The surface covered by the binder consisted largely of loops, with adjoining helices and a short strand, on the peptide methionine sulfoxide reductase MsrA from Bacteroidales.

Target sequence: MLTVYFAGGCFWGTQHYFKQIKGVVNTCVGYANSTIPHPTYHEVCTGMTMAVEGVEVQYDPAVVSLEFLIELYFKSIDPTSLNRQGGDKGTQYRTGIYYTNAEQQHIIIDTVNRLAKDYDRPVVVEIMQLKNFYPAEEYHQDYLDKNPNGYCHIHPELFELARKANMQ

Starting minibinder, 86 residues: QNPFFGLFTMEGLVARMSPADRRELERLVERTREAYEAGGDTPDPRKSPGYMAAKARLQAFHDRAFEKYFGEEFEEARAYAEAHRR

A model of the two together, with the target as the first chain:
């Protein structure tokens, strides 16, 4: 199992999206790259921590590649939108991919550079080292499974796309 | 290789800010925190008009700061993207 970190706006929707992908075996929502330890949801919402709402994604590399995960991730976001996704505005809702080693960094940069060629505006997805990750409160974990009609910034048809994308 | 890739980070933005802009950022963050706390007994303080107004001002500040401190690089990145679009 390998682990990578994504931010795609509100982490309720972003988590639910990744959970649909064959080969993703576990997900955890949390706060990535905070300037203070153990930030609360309130502190992140104010912007004081500089943290992003993120998803820790565990996947089986024999079933799905990191490159394919990044391709699907791009379908779930507007990668040219700075600090907002859908109706969610704020630095905590910025898009990002966070690596923990040089091999991941290389794959992320190459894949995003290739995908960026489909856009006539700059891709502003934050690409940097993961400095820390703090799991969010249990209330936030698997929120859209617990609350199927809950708020979601991702169009519902994209969950079906994610479910079908890696089927053989 | 796209030379602008990964340039636009929050860490990079704050590192470029003048002391005056850093103080203004701190002030706007504090106003947002105060507005959140002033929501009191509301079911979701993030939907209070005070909080929404404070966050809008903070977001506008971030947008202006991005343009101020990354504007030239952003315009160069846009030209690069247009030139290399698939």

All structures and binding effects here were model predictions, so experiments might show otherwise.

The first variant, p.Thr32Leu, replaced a helix 2 threonine that rested against target Thr46. When it was introduced, the predicted complex was weaker, and the start remained the running best. Leucine still met target Thr46, but binder Arg33 lost that contact, and binder Tyr51 and Lys55 lost hydrogen bonds. The extra bulk probably displaced these neighbours.

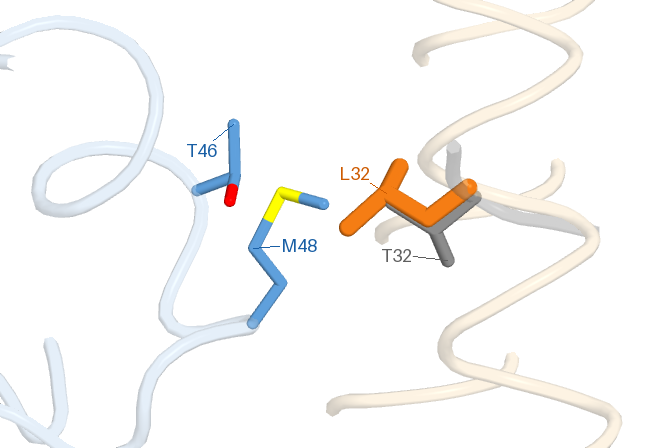
Binder p.Thr32Leu, with the old side chain (gray) overlaid on the new pose (orange), beside target Thr46 and Met48 (blue). Only one of the repeated predictions is pictured each time, with dashes for its possible hydrogen bonds; the discussion ignores those that don't recur across predictions.

In helix 3, p.Arg78Phe changed an arginine lying against target Pro122. The predicted outcome was essentially no change in affinity, and it was not kept. Phenylalanine touched target Arg121 as well as Pro122, suggesting that either an arginine stem or a ring could cover this patch.

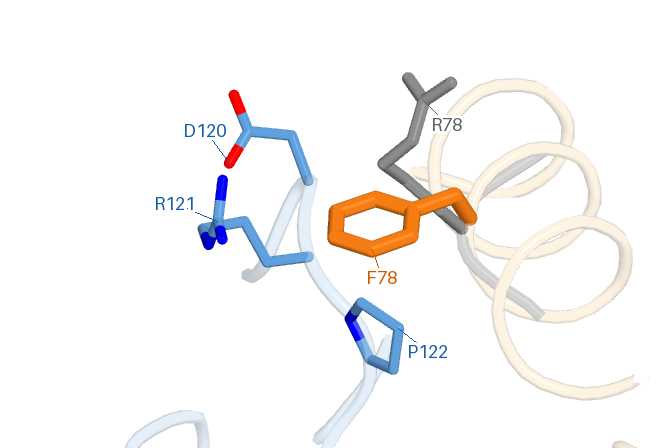
Binder p.Arg78Phe beside target Asp120, Arg121 and Pro122.

Also in helix 3, p.Gln59Asp replaced a glutamine hydrogen-bonded to the backbone of target Gly90. Predicted binding went sharply up, making this the running best. Aspartate lay against target Lys89, which gained a salt bridge to binder Asp63, while binder Lys55 lost its bond to the backbone of target Cys45. A shorter side chain may have accommodated the target loop better.

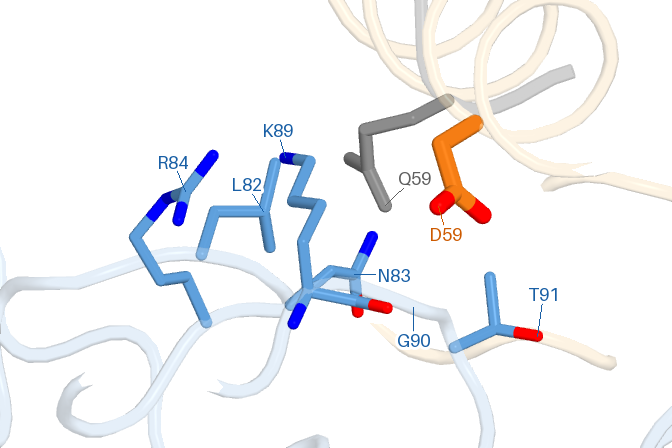
Binder p.Gln59Asp near target Arg84, Lys89, Gly90 and Thr91.

The loop substitution p.Arg46Leu removed an arginine that hydrogen-bonded to target Tyr41 and touched target Cys45. The computed binding verdict was steady, and arginine stayed. Leucine contacted target Tyr41, His42 and Cys45, so added packing perhaps offset the missing bond.

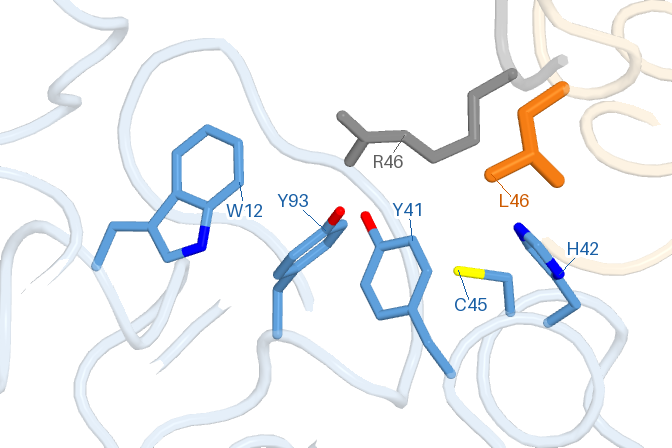
Binder p.Arg46Leu with target Tyr41, His42 and Cys45.

The variant p.Glu11Arg + p.Tyr36Gln + p.Arg85Glu altered, respectively, a helix 1 salt bridge to target Lys131, helix 2 packing against target His42 and Cys45, and a tail salt bridge to target Asp120. In short, binding was predicted to be far worse, and the set was dropped. Both bridges disappeared, while binder Arg11 and Gln36 bonded to the target backbone at Asn33 and His42. Binder Glu85 sat near the like-charged target Asp120, making repulsion plausible, although no substitution was tested alone.

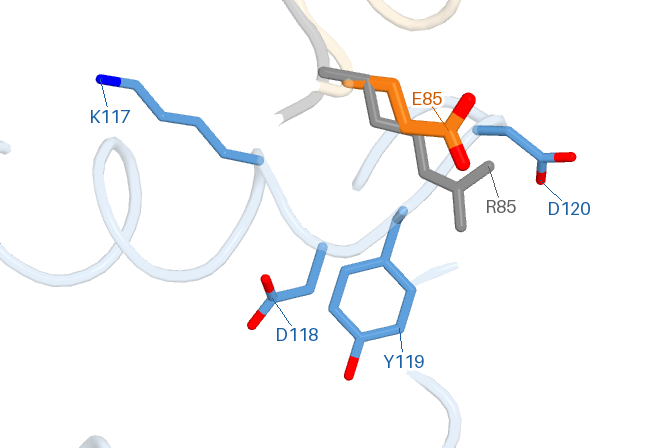
Binder p.Arg85Glu beside target Asp118, Tyr119 and Asp120.

At the C terminus, p.Arg86Asp replaced an arginine bonded to the target backbone at Arg114 and Lys117. Modelled engagement of the target persisted about unchanged, and the running best stood. Aspartate retained the packing and main-chain bond with target Lys117, which probably depended little on side-chain identity.

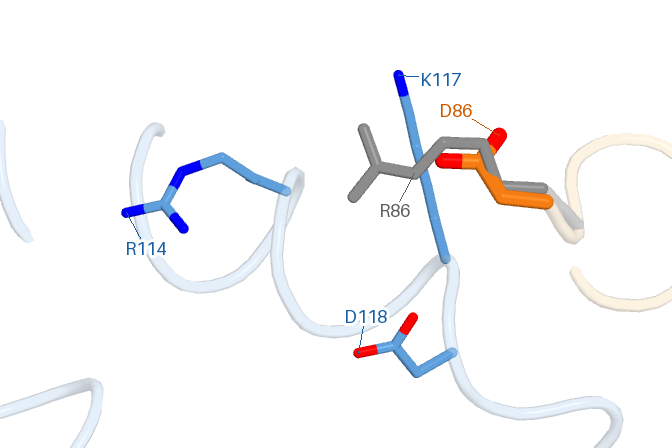
Binder p.Arg86Asp near target Arg114, Lys117 and Asp118.

In helix 3, p.Phe66Leu exchanged a ring that leaned on target Leu82. With leucine introduced, the predicted complex was much weaker, so phenylalanine stayed. That contact survived, but binder Phe5 shifted its packing and binder Lys55 lost its bond to target Gln92. An aromatic ring may have helped seat the helix, though the contacts hardly explained so large a loss.

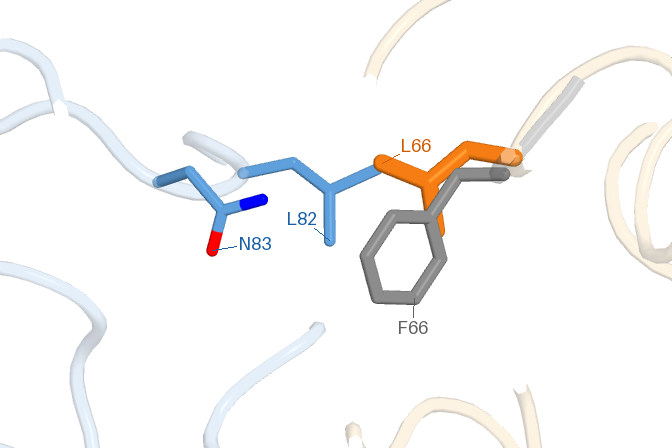
Binder p.Phe66Leu with target Leu82 and Asn83.

Next came p.Tyr51Ile + p.Glu82Arg + p.Arg85His. In binder helix 3, Tyr51 had bonded to the backbone of target Cys45 and Glu82 had grazed target Asp120, the salt-bridge partner of binder Arg85. The predicted outcome was a loss of affinity, and the variant was set aside. Binder Ile51 made no lasting contact, Arg82 stayed marginal, and His85 lay along target Asp118 to Asp120 without the bridge. Either lost polar interaction could have contributed.

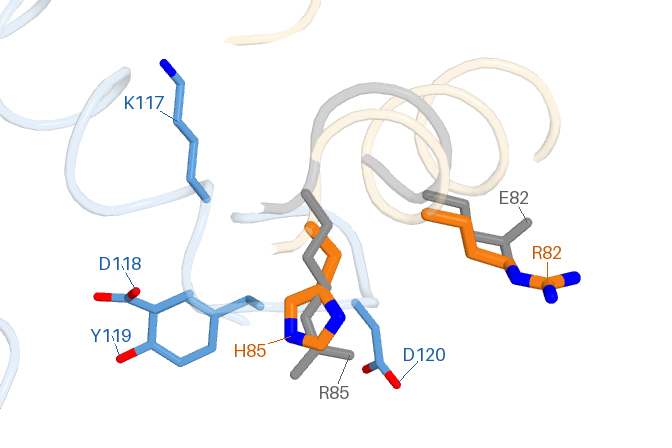
Binder p.Glu82Arg + p.Arg85His near target Asp118, Tyr119 and Asp120.

The pair p.Asn2His + p.Thr32His changed a loop residue brushing target Asn113 and the threonine against target Thr46. Computed binding fell far below the running best, and neither was kept. The histidines held similar contacts, but binder Val29 left target Gly47 and binder Tyr51 lost its bond to target Cys45. This echoed leucine at binder position 32, again suggesting crowding, though position 2 could have contributed.

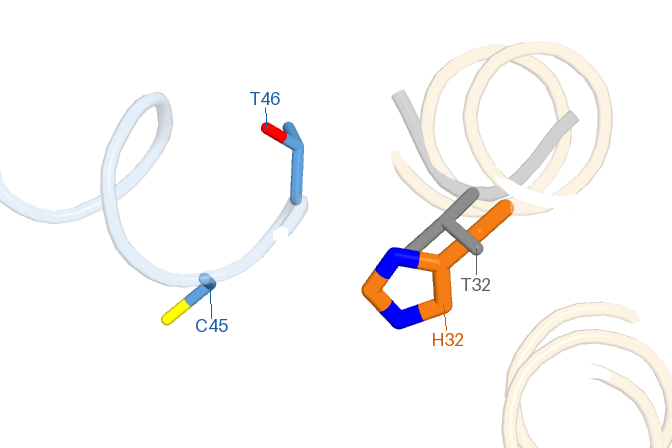
Binder p.Thr32His beside target Cys45 and Thr46.

In p.Phe5Leu + p.Phe66Tyr, the first ring had reached from the N-terminal loop to target Val112, Asn113 and Ala116, and the second had met target Leu82. The predicted binding verdict was improved, and both entered the running best. Binder Leu5 touched target Val112 and Asn113, while binder Tyr66 preserved the aromatic contact. Binder Asn2 gained a backbone hydrogen bond with target Asn113, and binder Phe8 and Tyr36 gained packing. The loop possibly settled better, but the two effects were not separated.

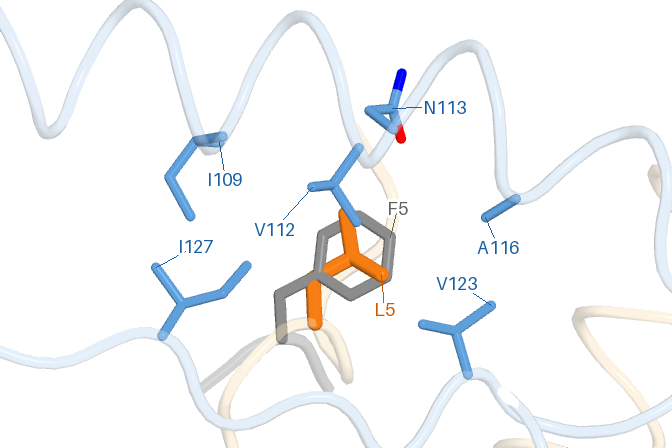
Binder p.Phe5Leu among target Val112, Asn113, Ala116 and Val123.

The variant p.Asp59Asn + p.Tyr66Phe revisited the residues against target Lys89 and Leu82. The short version was likely no change in predicted binding, and the running best stood. Asparagine bonded to the backbone of target Lys89, phenylalanine still met target Leu82, and binder Asp63 switched its salt bridge from target Lys89 to Arg84. Barring compensation, neither the aspartate's charge nor the tyrosine's hydroxyl seemed essential.

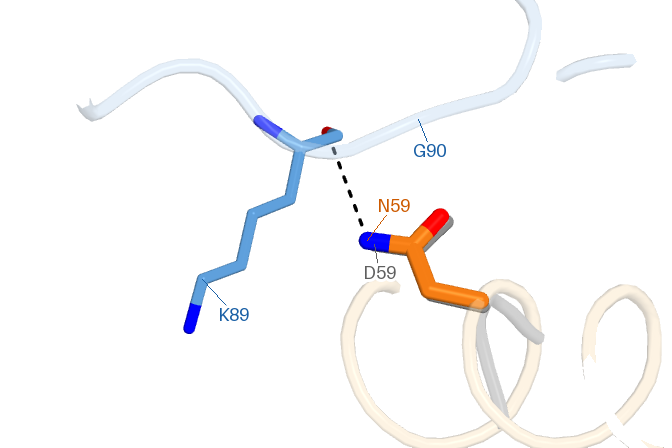
Binder p.Asp59Asn with target Lys89 and Gly90.

In p.Met10Leu + p.Gly40Met + p.Arg85Met, the helix 1 methionine had nestled among target Met50, Thr91 and Arg94, and the loop glycine had lacked stable contact. The arginine had touched target Tyr119 and Asp120 and bonded to the backbone of target Asp118. Modelled engagement intensified, and all three were carried forward. Binder Leu10 kept the same partners, including a backbone bond to target Glu126. Binder Met85 kept only the packing, and Met40 grazed target His42, which binder Glu37 now contacted. Better nonpolar fit was possible, but no single cause stood out.

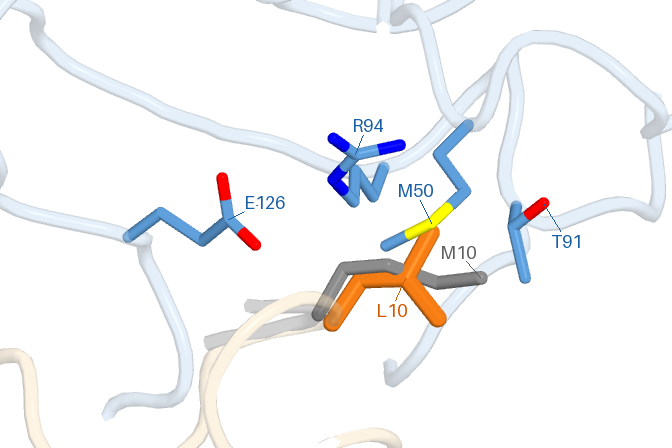
Binder p.Met10Leu among target Met50, Thr91, Arg94 and Glu126.

The loop substitutions p.Met40Leu + p.Arg46Glu + p.Met85Arg changed residues that respectively skimmed target His42, bonded to target Tyr41, and covered target Tyr119 and Asp120. When they were introduced, the predicted complex was about as tight, and none was retained. Binder Leu40 had no persistent contact, while Glu46 and Arg85 reproduced their predecessors' interactions, suggesting tolerant positions.

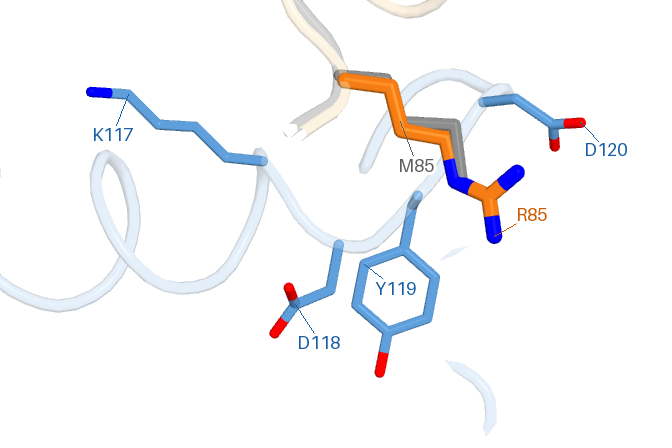
Binder p.Met85Arg beside target Asp118, Tyr119 and Asp120.

The set p.Leu10Arg + p.Glu11Ile + p.Arg78Leu altered the leucine among target Met50, Thr91 and Arg94, the bridge to target Lys131, and the contact with target Pro122. The predicted outcome was a large loss of affinity, and the set was discarded. The binder could not be placed reliably, leaving its contacts unknown. A positive charge near target Arg94 was one plausible cause, and the removed salt bridge another.

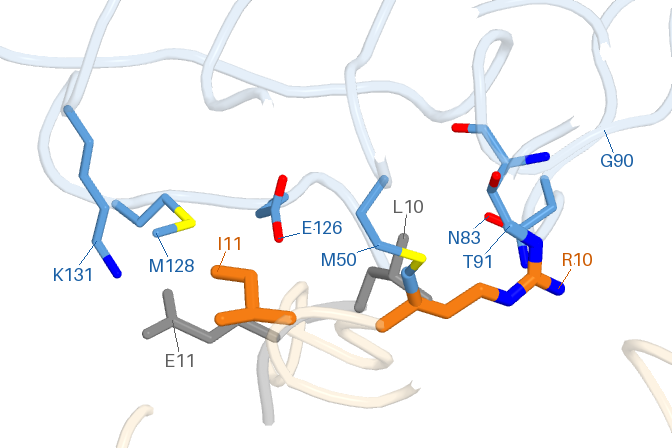
Binder p.Leu10Arg + p.Glu11Ile with target Met50, Thr91, Glu126 and Lys131.

On its own, p.Glu11Gln neutralised the glutamate paired with target Lys131. Predicted binding was flat against the running best, and glutamate stayed. Glutamine touched and hydrogen-bonded to the same lysine, so a neutral polar partner apparently sufficed.

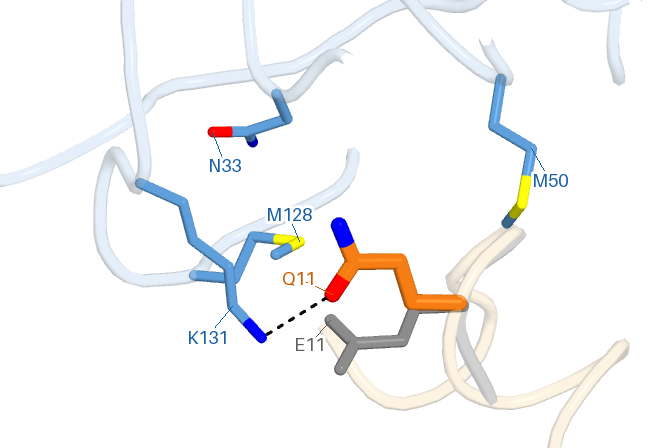
Binder p.Glu11Gln near target Asn33, Met128 and Lys131.

The best design overall carried p.Phe5Leu + p.Met10Leu + p.Gly40Met + p.Gln59Asp + p.Phe66Tyr + p.Arg85Met. It ranked far above the start in predicted binding, with a confidently modelled interface.

Final sequence: QNPFLGLFTLEGLVARMSPADRRELERLVERTREAYEAGMDTPDPRKSPGYMAAKARLDAFHDRAYEKYFGEEFEEARAYAEAHMR

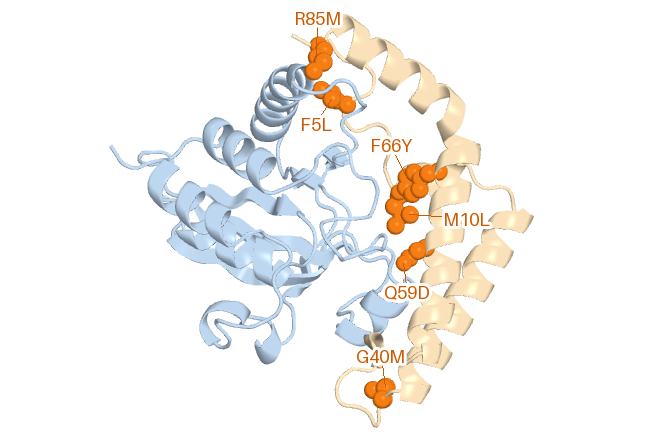
The final complex, with the target pale blue, the binder pale orange and side chains differing from the start as orange spheres.

Against this target, the predictions most clearly favored a short polar residue, aspartate or asparagine, at binder position 59 beside target Lys89, an aromatic ring at 66 against target Leu82, and a compact threonine at 32 against target Thr46. Position 11 suited glutamate or glutamine facing target Lys131. With less certainty, because they changed in combinations, the predictions favored leucine at 5 by target Val112, leucine at 10 among target Met50, Thr91 and Arg94, and tyrosine at 51 bonding to the backbone of target Cys45. Binder positions 46, 78 and 86 tolerated quite different chemistry. The changes to avoid were added bulk at 32 and loss of the ring at 66, and more tentatively arginine at 10 or 11 and an acid at 85 beside target Asp120.